Researcher: The site is a mostly helical surface where acidic side chains lie among aromatic and aliphatic ones, so a binder has to cover greasy patches without stranding charges away from water. The target is a VapC family toxin from a type II toxin-antitoxin system of Halobacteria.

Its sequence is: MSVPDRVVFDIEPIVAHADDEPGSESVEEYLNAITAENATGYISRVNLTEIRYIIARKYDRNVADEYLDWLLDLGLTPVNIEALWDNAAEYVIEYNPSLGDSFALATAEAVDGTLLVGADDDYDDITTVAIERFREDPA

The starting nanobody is: QLQLVESGGGLVQAGGSMRLSCAASGSIDGKLDGWHRQAPGKQRELVAAISKDRILYDDSVKGRFTISRDNTKNTVYLQMNSLKVEDTAVYYCARVVFSGYIRYYWGQGTQVTVSS

Co-folded model of the target and the binder:
Amino acid sequence: MSVPDRVVFDIEPIVAHADDEPGSESVEEYLNAITAENATGYISRVNLTEIRYIIARKYDRNVADEYLDWLLDLGLTPVNIEALWDNAAEYVIEYNPSLGDSFALATAEAVDGTLLVGADDDYDDITTVAIERFREDPA
Amino acid sequence: QLQLVESGGGLVQAGGSMRLSCAASGSIDGKLDGWHRQAPGKQRELVAAISKDRILYDDSVKGRFTISRDNTKNTVYLQMNSLKVEDTAVYYCARVVFSGYIRYYWGQGTQVTVSS
Repeated sequence: MSVPDRVVFDIEPIVAHADDEPGSESVEEYLNAITAENATGYISRVNLTEIRYIIARKYDRNVADEYLDWLLDLGLTPVNIEALWDNAAEYVIEYNPSLGDSFALATAEAVDGTLLVGADDDYDDITTVAIERFREDPA
Repeated sequence: QLQLVESGGGLVQAGGSMRLSCAASGSIDGKLDGWHRQAPGKQRELVAAISKDRILYDDSVKGRFTISRDNTKNTVYLQMNSLKVEDTAVYYCARVVFSGYIRYYWGQGTQVTVSS
């Protein structure tokens, strides 16, 4: 699989990877490319916030702290809210995604990167950013 | 493969001390080792956890329990001092591994009973 030069993550691929859901192996290929410095990975601070409380609720706070440290040590580049918030609001106005998805879209636009999404069709109408899917619809 | 084996549990009087050991067999390195406990009729709860950089205790055991790790023996310890009847539970050791995904390995458990 050829991984884009700049990959943007929201919560869905990360949680799928953490929980060994369908598509976890595909996400691992993107993460391996980032660790190997064959691609640059980005994630907004809003999406990191979401990952932290999702993992903490499912496991515990200590696992969440260690998992986030592990993710960032792989080489993911956090993107600060200040760079994103105005354009994230515009994505909400135009497409009505979740707030977290709006920041992921804003991040992808800001870094001229490819947003990694699941099988959800909410992204079918978005043309401002490149999109790749890490998994197909469930059978 | 990874097996975790607890030892050191038993009966102790309130105010006493006890040390639990958790020996790990196998080559799988964990990001986080810990002790959990489950009292009758209650959910399993985290007691203490240790990683390379962090040690964490549940508020109910702070100042009384100490978690430690001997990497050369691949063993995690829980030193329990000033034991209370409320500490009575089955104690489980756990190792958390990030091998593409978050995975728990659990021991079989060891009973700790604190009598008044």

Modeller: The structures and outcomes here are all model predictions, and experiments might show something different. Numbering runs sequentially along each chain, not by an antibody scheme. Mutations are always in the binder, and each variant is compared with the working design, the best so far.

Researcher: What does L56Y with F98R do?

Modeller: L56 in CDR2 rests against target N62, and F98 in CDR3 against target E66, Y67 and W70. The variant ranks lower. It has no reliable pose, and although a charge may suit those aromatic neighbours poorly, this pair alone cannot assign blame.

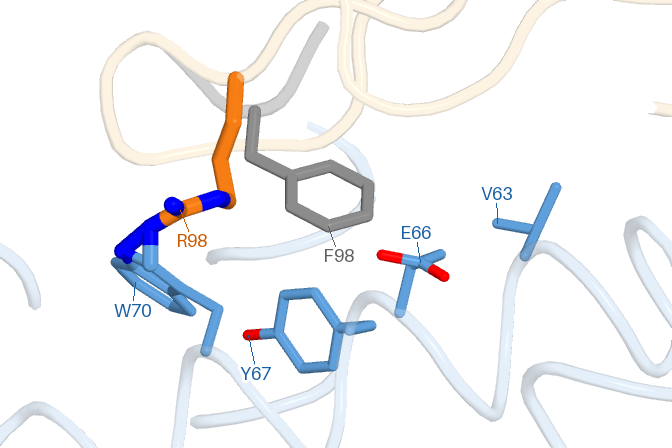
F98R beside target V63, E66, Y67 and W70, with the old side chain gray, the new one orange and target residues blue. Throughout, dashed lines are the polar contacts of just the one model drawn; the text follows the consensus of the predictions, so the two can differ.

Researcher: And K31M with I102M?

Modeller: K31 in CDR1 grazes target E66 and W70. I102 in CDR3 sits among target A18, I55, Y59, V63 and Y67, with a backbone-to-backbone hydrogen bond to A18. This pair ranks lower, and its placement is uncertain. Flexible methionine may fill that hydrophobic pocket less well than branched isoleucine.

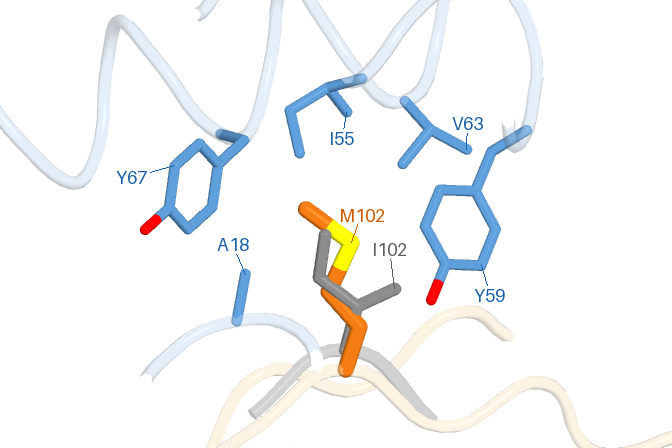
I102M among target A18, I55, Y59, V63 and Y67.

Researcher: What about S51F, R54K and Y101T?

Modeller: In CDR2, S51 hydrogen-bonds to target E66, and R54 forms salt bridges with target E66 and D69. Y101 in CDR3 lies against target A18 and D20. The result ranks far lower, with no dependable pose. Disturbing both partners of E66 could be costly, but the mutations are not separated.

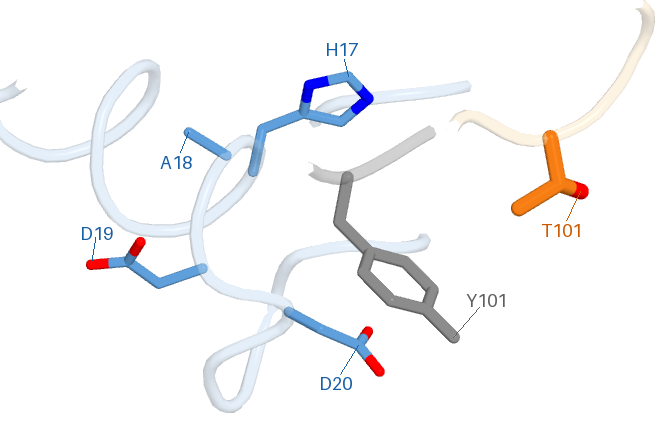
Y101T, laid onto the earlier design's pose, near target H17, A18, D19 and D20.

Researcher: What happens with L56Y alone?

Modeller: The leucine's contact is target N62. Tyrosine ranks far higher, and this becomes the working design. The ring meets the same residue, so the contacts do not explain the gain, though a flat face may cover the amide better. The result points to F98R as the liability in the earlier pair.

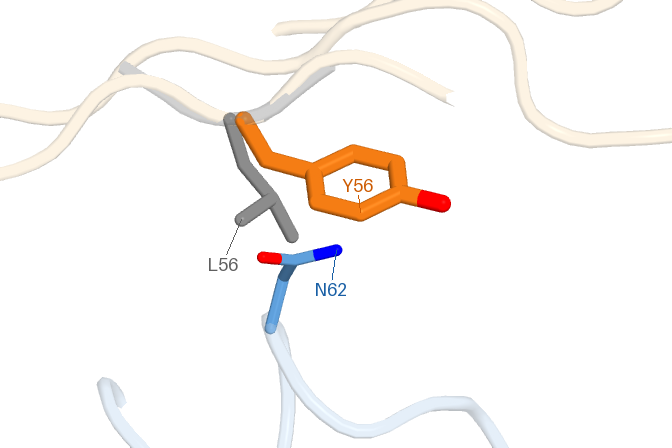
L56Y beside target N62.

Researcher: How do S51G, V97D and Y101G fare?

Modeller: S51 bonds to target E66, Y101 leans on target A18 and D20, and V97 in CDR3 has no steady partner. The variant ranks higher, and all three are carried forward. G51 only brushes E66, D97 makes no lasting contact, and the G101 backbone bonds to target H17.

Elsewhere, binder K31 settles against target W70, while binder K52 gains a backbone hydrogen bond to E66 and a salt bridge with target D73. Binder V96 loses target V63, and binder G100 loses its bond to H17. The glycines may let the loops reseat, but no single mutation can take credit.

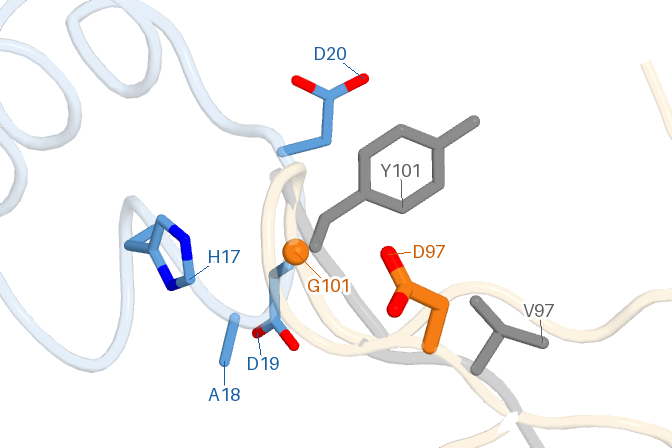
Y101G and V97D, with target H17, A18, D19 and D20.

Researcher: And G100E?

Modeller: G100 in CDR3 only skims target H17 and E28. The variant ranks about the same, so the working design stays. Glutamate touches them just as lightly, which suggests that its side chain stays mostly in water.

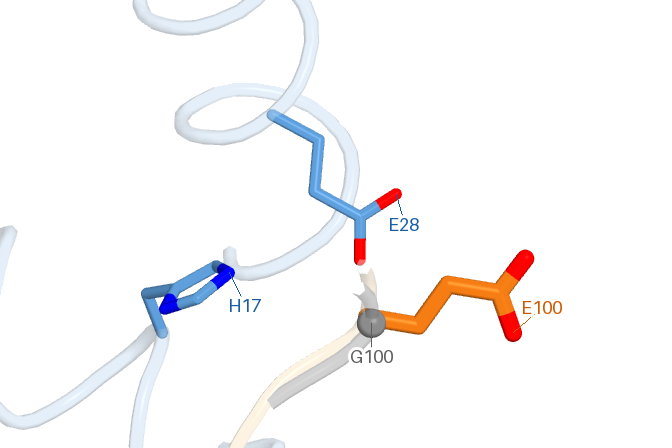
G100E near target H17 and E28.

Researcher: What comes of L32F with F98L?

Modeller: L32 in CDR1 contacts target N62, V63 and E66. F98 covers target E66, Y67 and W70, and its backbone now bonds to target H17. Together they rank lower. Both new side chains keep their neighbours, and binder S99 reaches W70, but that H17 bond goes, as do binder K31's contact with W70 and binder R54's bridge to E66. The altered bulk may shift the loops.

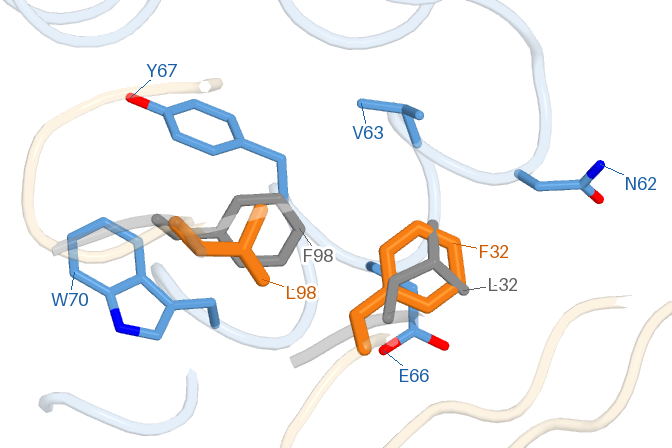
F98L and L32F with target N62, V63, E66, Y67 and W70.

Researcher: What about S99P and G100T?

Modeller: The backbone of S99 in CDR3 bonds to target H17, and G100 lightly touches target H17 and E28. This ranks higher and becomes the working design. P99 keeps the bond and adds contact with target W70, while T100 stays peripheral. Proline plausibly stiffens the loop and offers its ring to the tryptophan, though threonine may contribute.

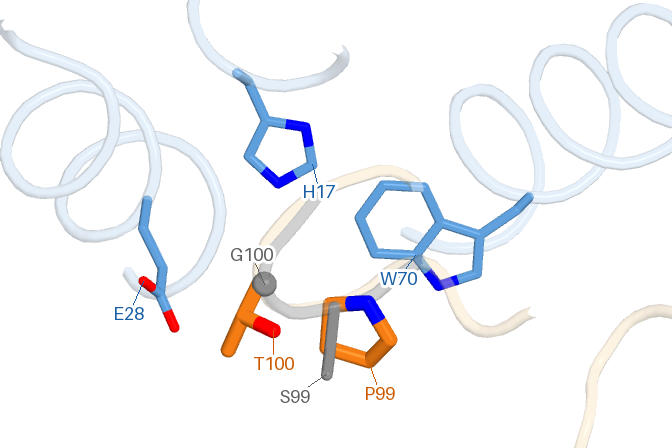
S99P and G100T with target H17, E28 and W70.

Researcher: How does I102Y do?

Modeller: I102 occupies the pocket of target A18, I55, Y59, V63 and Y67. Tyrosine ranks far lower and cannot be placed with confidence. Its long, polar-tipped ring is probably too much for that space.

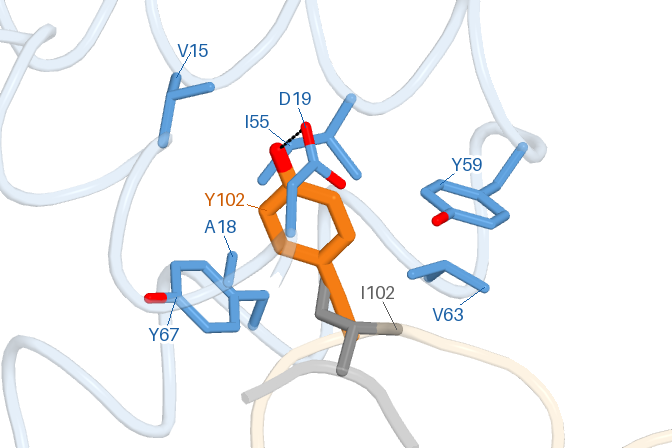
I102Y with target V15, A18, D19, I55, Y59, V63 and Y67.

Researcher: And L32Y, G51N and I102V together?

Modeller: L32 lies against target N62, V63 and E66, G51 hardly reaches E66, and I102 fills its pocket. The combination ranks far lower. N51 hydrogen-bonds to E66, but Y32 loses that residue and binder K52 loses its backbone bond to it. V102 no longer reaches target I55. An underfilled pocket and crowding around E66 are both possible causes.

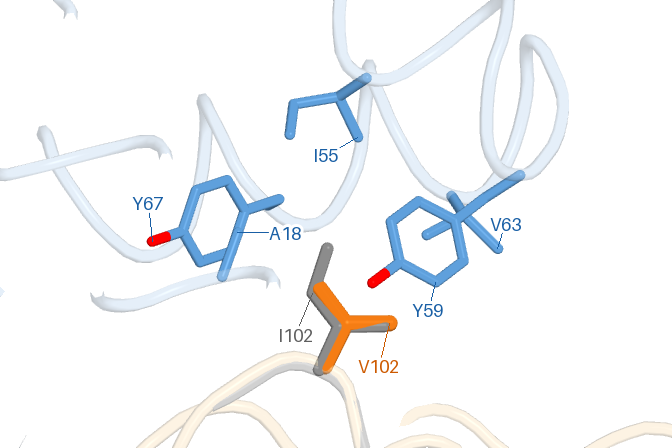
I102V among target A18, I55, Y59, V63 and Y67.

Researcher: What do V96L, P99G and I102L give?

Modeller: V96 in CDR3 now has no steady contact, P99 meets target H17 and W70, and I102 is in the pocket. This variant ranks lower. L96 gains target V63 and L102 keeps the pocket contacts, but G99 loses W70. Binder G101 also loses its H17 bond, and binder Y104 leaves target Y59. A looser, differently seated CDR3 may be responsible.

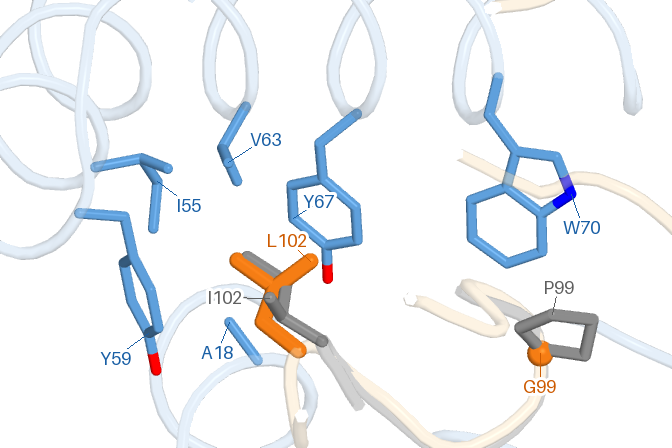
I102L and P99G with target A18, I55, Y59, V63, Y67 and W70.

Researcher: How about Y56T, F98Y and P99H?

Modeller: Y56 covers target N62, F98 covers target E66, Y67 and W70, and P99 shares W70. Both F98 and P99 bond to target H17 through the backbone. The trio ranks far lower. T56 adds a hydrogen bond to N62, but Y98 loses H17 and H99 loses W70. Those losses, along with the missing ring at binder position 56, may outweigh the new bond.

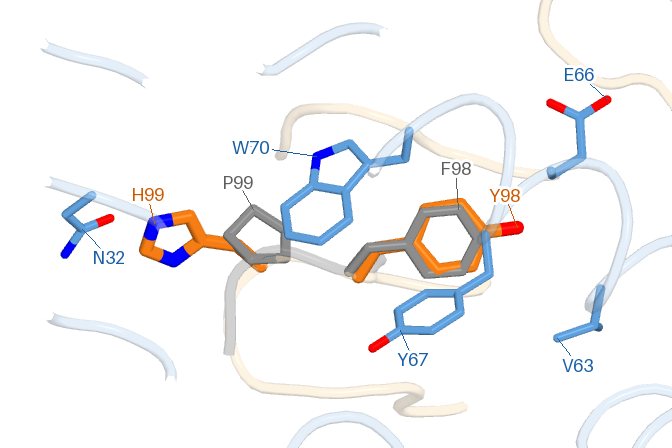
F98Y and P99H with target N32, V63, E66, Y67 and W70.

Researcher: And K31L with R103P?

Modeller: K31 rests on target W70, while R103 in CDR3 has no persistent target contact. The pair ranks far lower. Neither new residue holds a contact, binder L32 loses target N62, and binder Y104 loses target Y59. Proline might distort the backbone beside binder I102, though losing W70 could also matter.

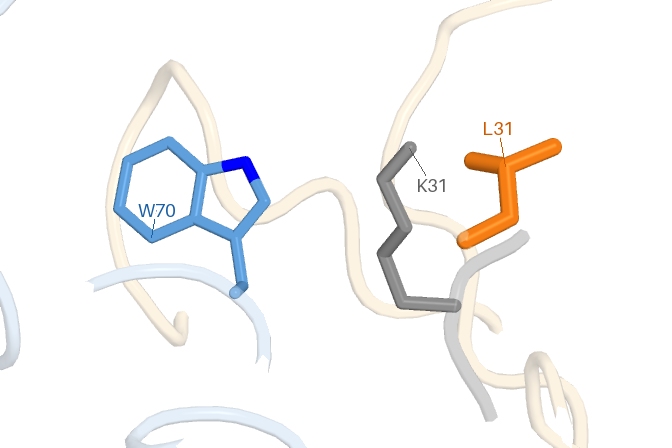
K31L beside target W70.

Researcher: What happens with K52Y and R54N?

Modeller: K52 in CDR2 bonds to target E66 through its backbone and pairs with target D73. R54 lies along target D65 and bridges to target E66 and D69. Replacing both ranks lower. Y52 merely grazes E66, and N54 has no stable partner. The likely cost is the removal of positive charge facing an acidic helix.

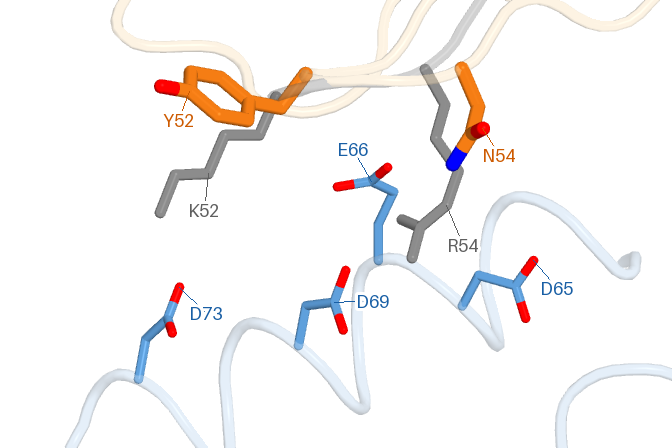
R54N and K52Y with target D65, E66, D69 and D73.

Researcher: What about I102W?

Modeller: The isoleucine bonds to the backbone of target A18 and nestles into the hydrophobic pocket. With tryptophan, the design ranks far lower and has no trustworthy pose. As with tyrosine, the ring is probably too large.

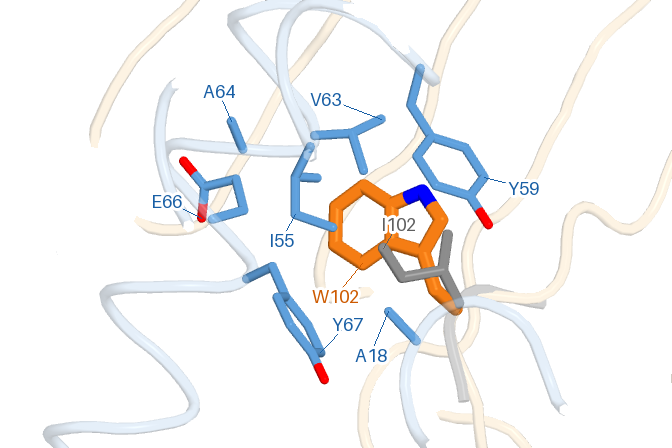
I102W, laid onto the earlier design's pose, with target A18, I55, Y59, V63, A64, E66 and Y67.

Researcher: And F98Y by itself?

Modeller: F98 touches target E66, Y67 and W70 and bonds to target H17. Tyrosine ranks lower. It keeps the ring contacts, and binder V96 gains target V63, but the backbone bond to H17 disappears, as it does in the leucine variant. Phenylalanine's exact shape may be what positions that backbone.

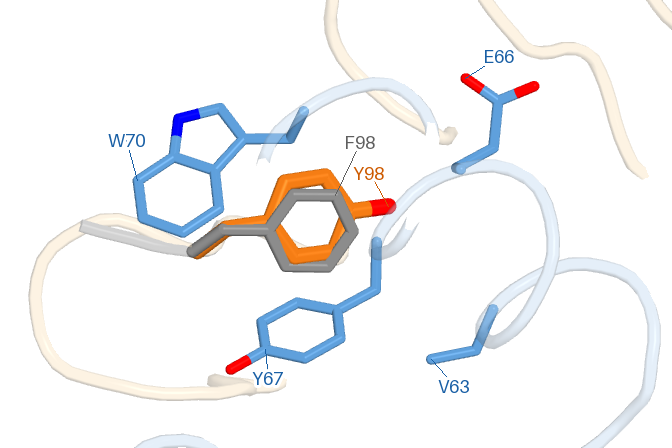
F98Y beside target V63, E66, Y67 and W70.

Researcher: How does R54Y fare?

Modeller: R54 touches target D65 and pairs with target E66 and D69. The mutation ranks lower. Y54 hydrogen-bonds to target N62, including its backbone, and lies against N62 and E66. These neutral contacts apparently do not repay the lost salt bridges.

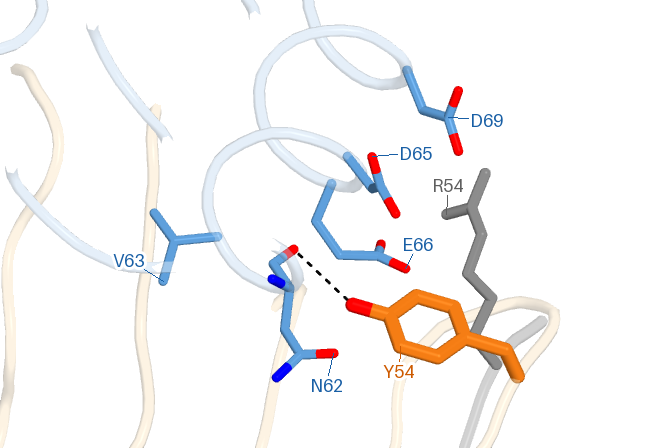
R54Y with target N62, V63, D65, E66 and D69.

Researcher: Which design is best overall?

Modeller: The one carrying S51G, L56Y, V97D, S99P, G100T and Y101G. It ranks far higher than the start, and its interface is predicted with confidence.

Its sequence is: QLQLVESGGGLVQAGGSMRLSCAASGSIDGKLDGWHRQAPGKQRELVAAIGKDRIYYDDSVKGRFTISRDNTKNTVYLQMNSLKVEDTAVYYCARVDFPTGIRYYWGQGTQVTVSS

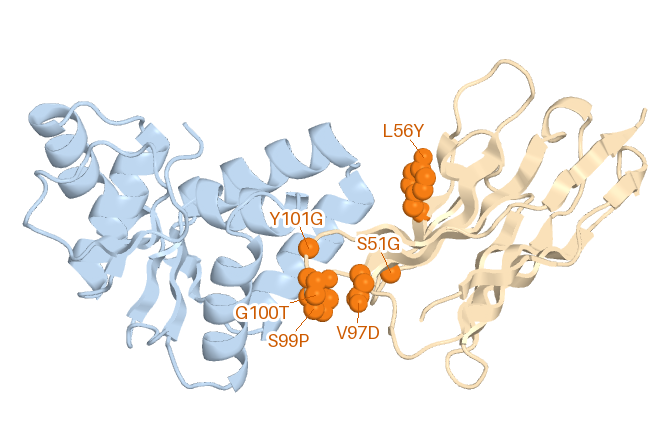
The whole final complex, with the target pale blue, the binder pale orange and side chains that differ from the start as orange spheres.

Researcher: So what does this target want from a binder?

Modeller: In CDR3, the predictions favor isoleucine at 102 for the pocket of target A18, I55, Y59, V63 and Y67, and phenylalanine at 98 against target E66, Y67 and W70. The backbones of binder F98, P99 and G101 hold target H17, while binder P99 and K31 help cover W70. In CDR2, they favor tyrosine at 56 over target N62, and positive side chains at 52 and 54 facing target E66, D69 and D73. Binder L32, G51, P99 and G101 are favored too, though, like K31 and K52, only on the evidence of combined mutations.

The predictions argue against large rings at binder position 102, arginine or tyrosine at 98, and giving up the charge at 54. Other aliphatic residues at 102 and proline at 103 are also suspect, while position 100 appears tolerant.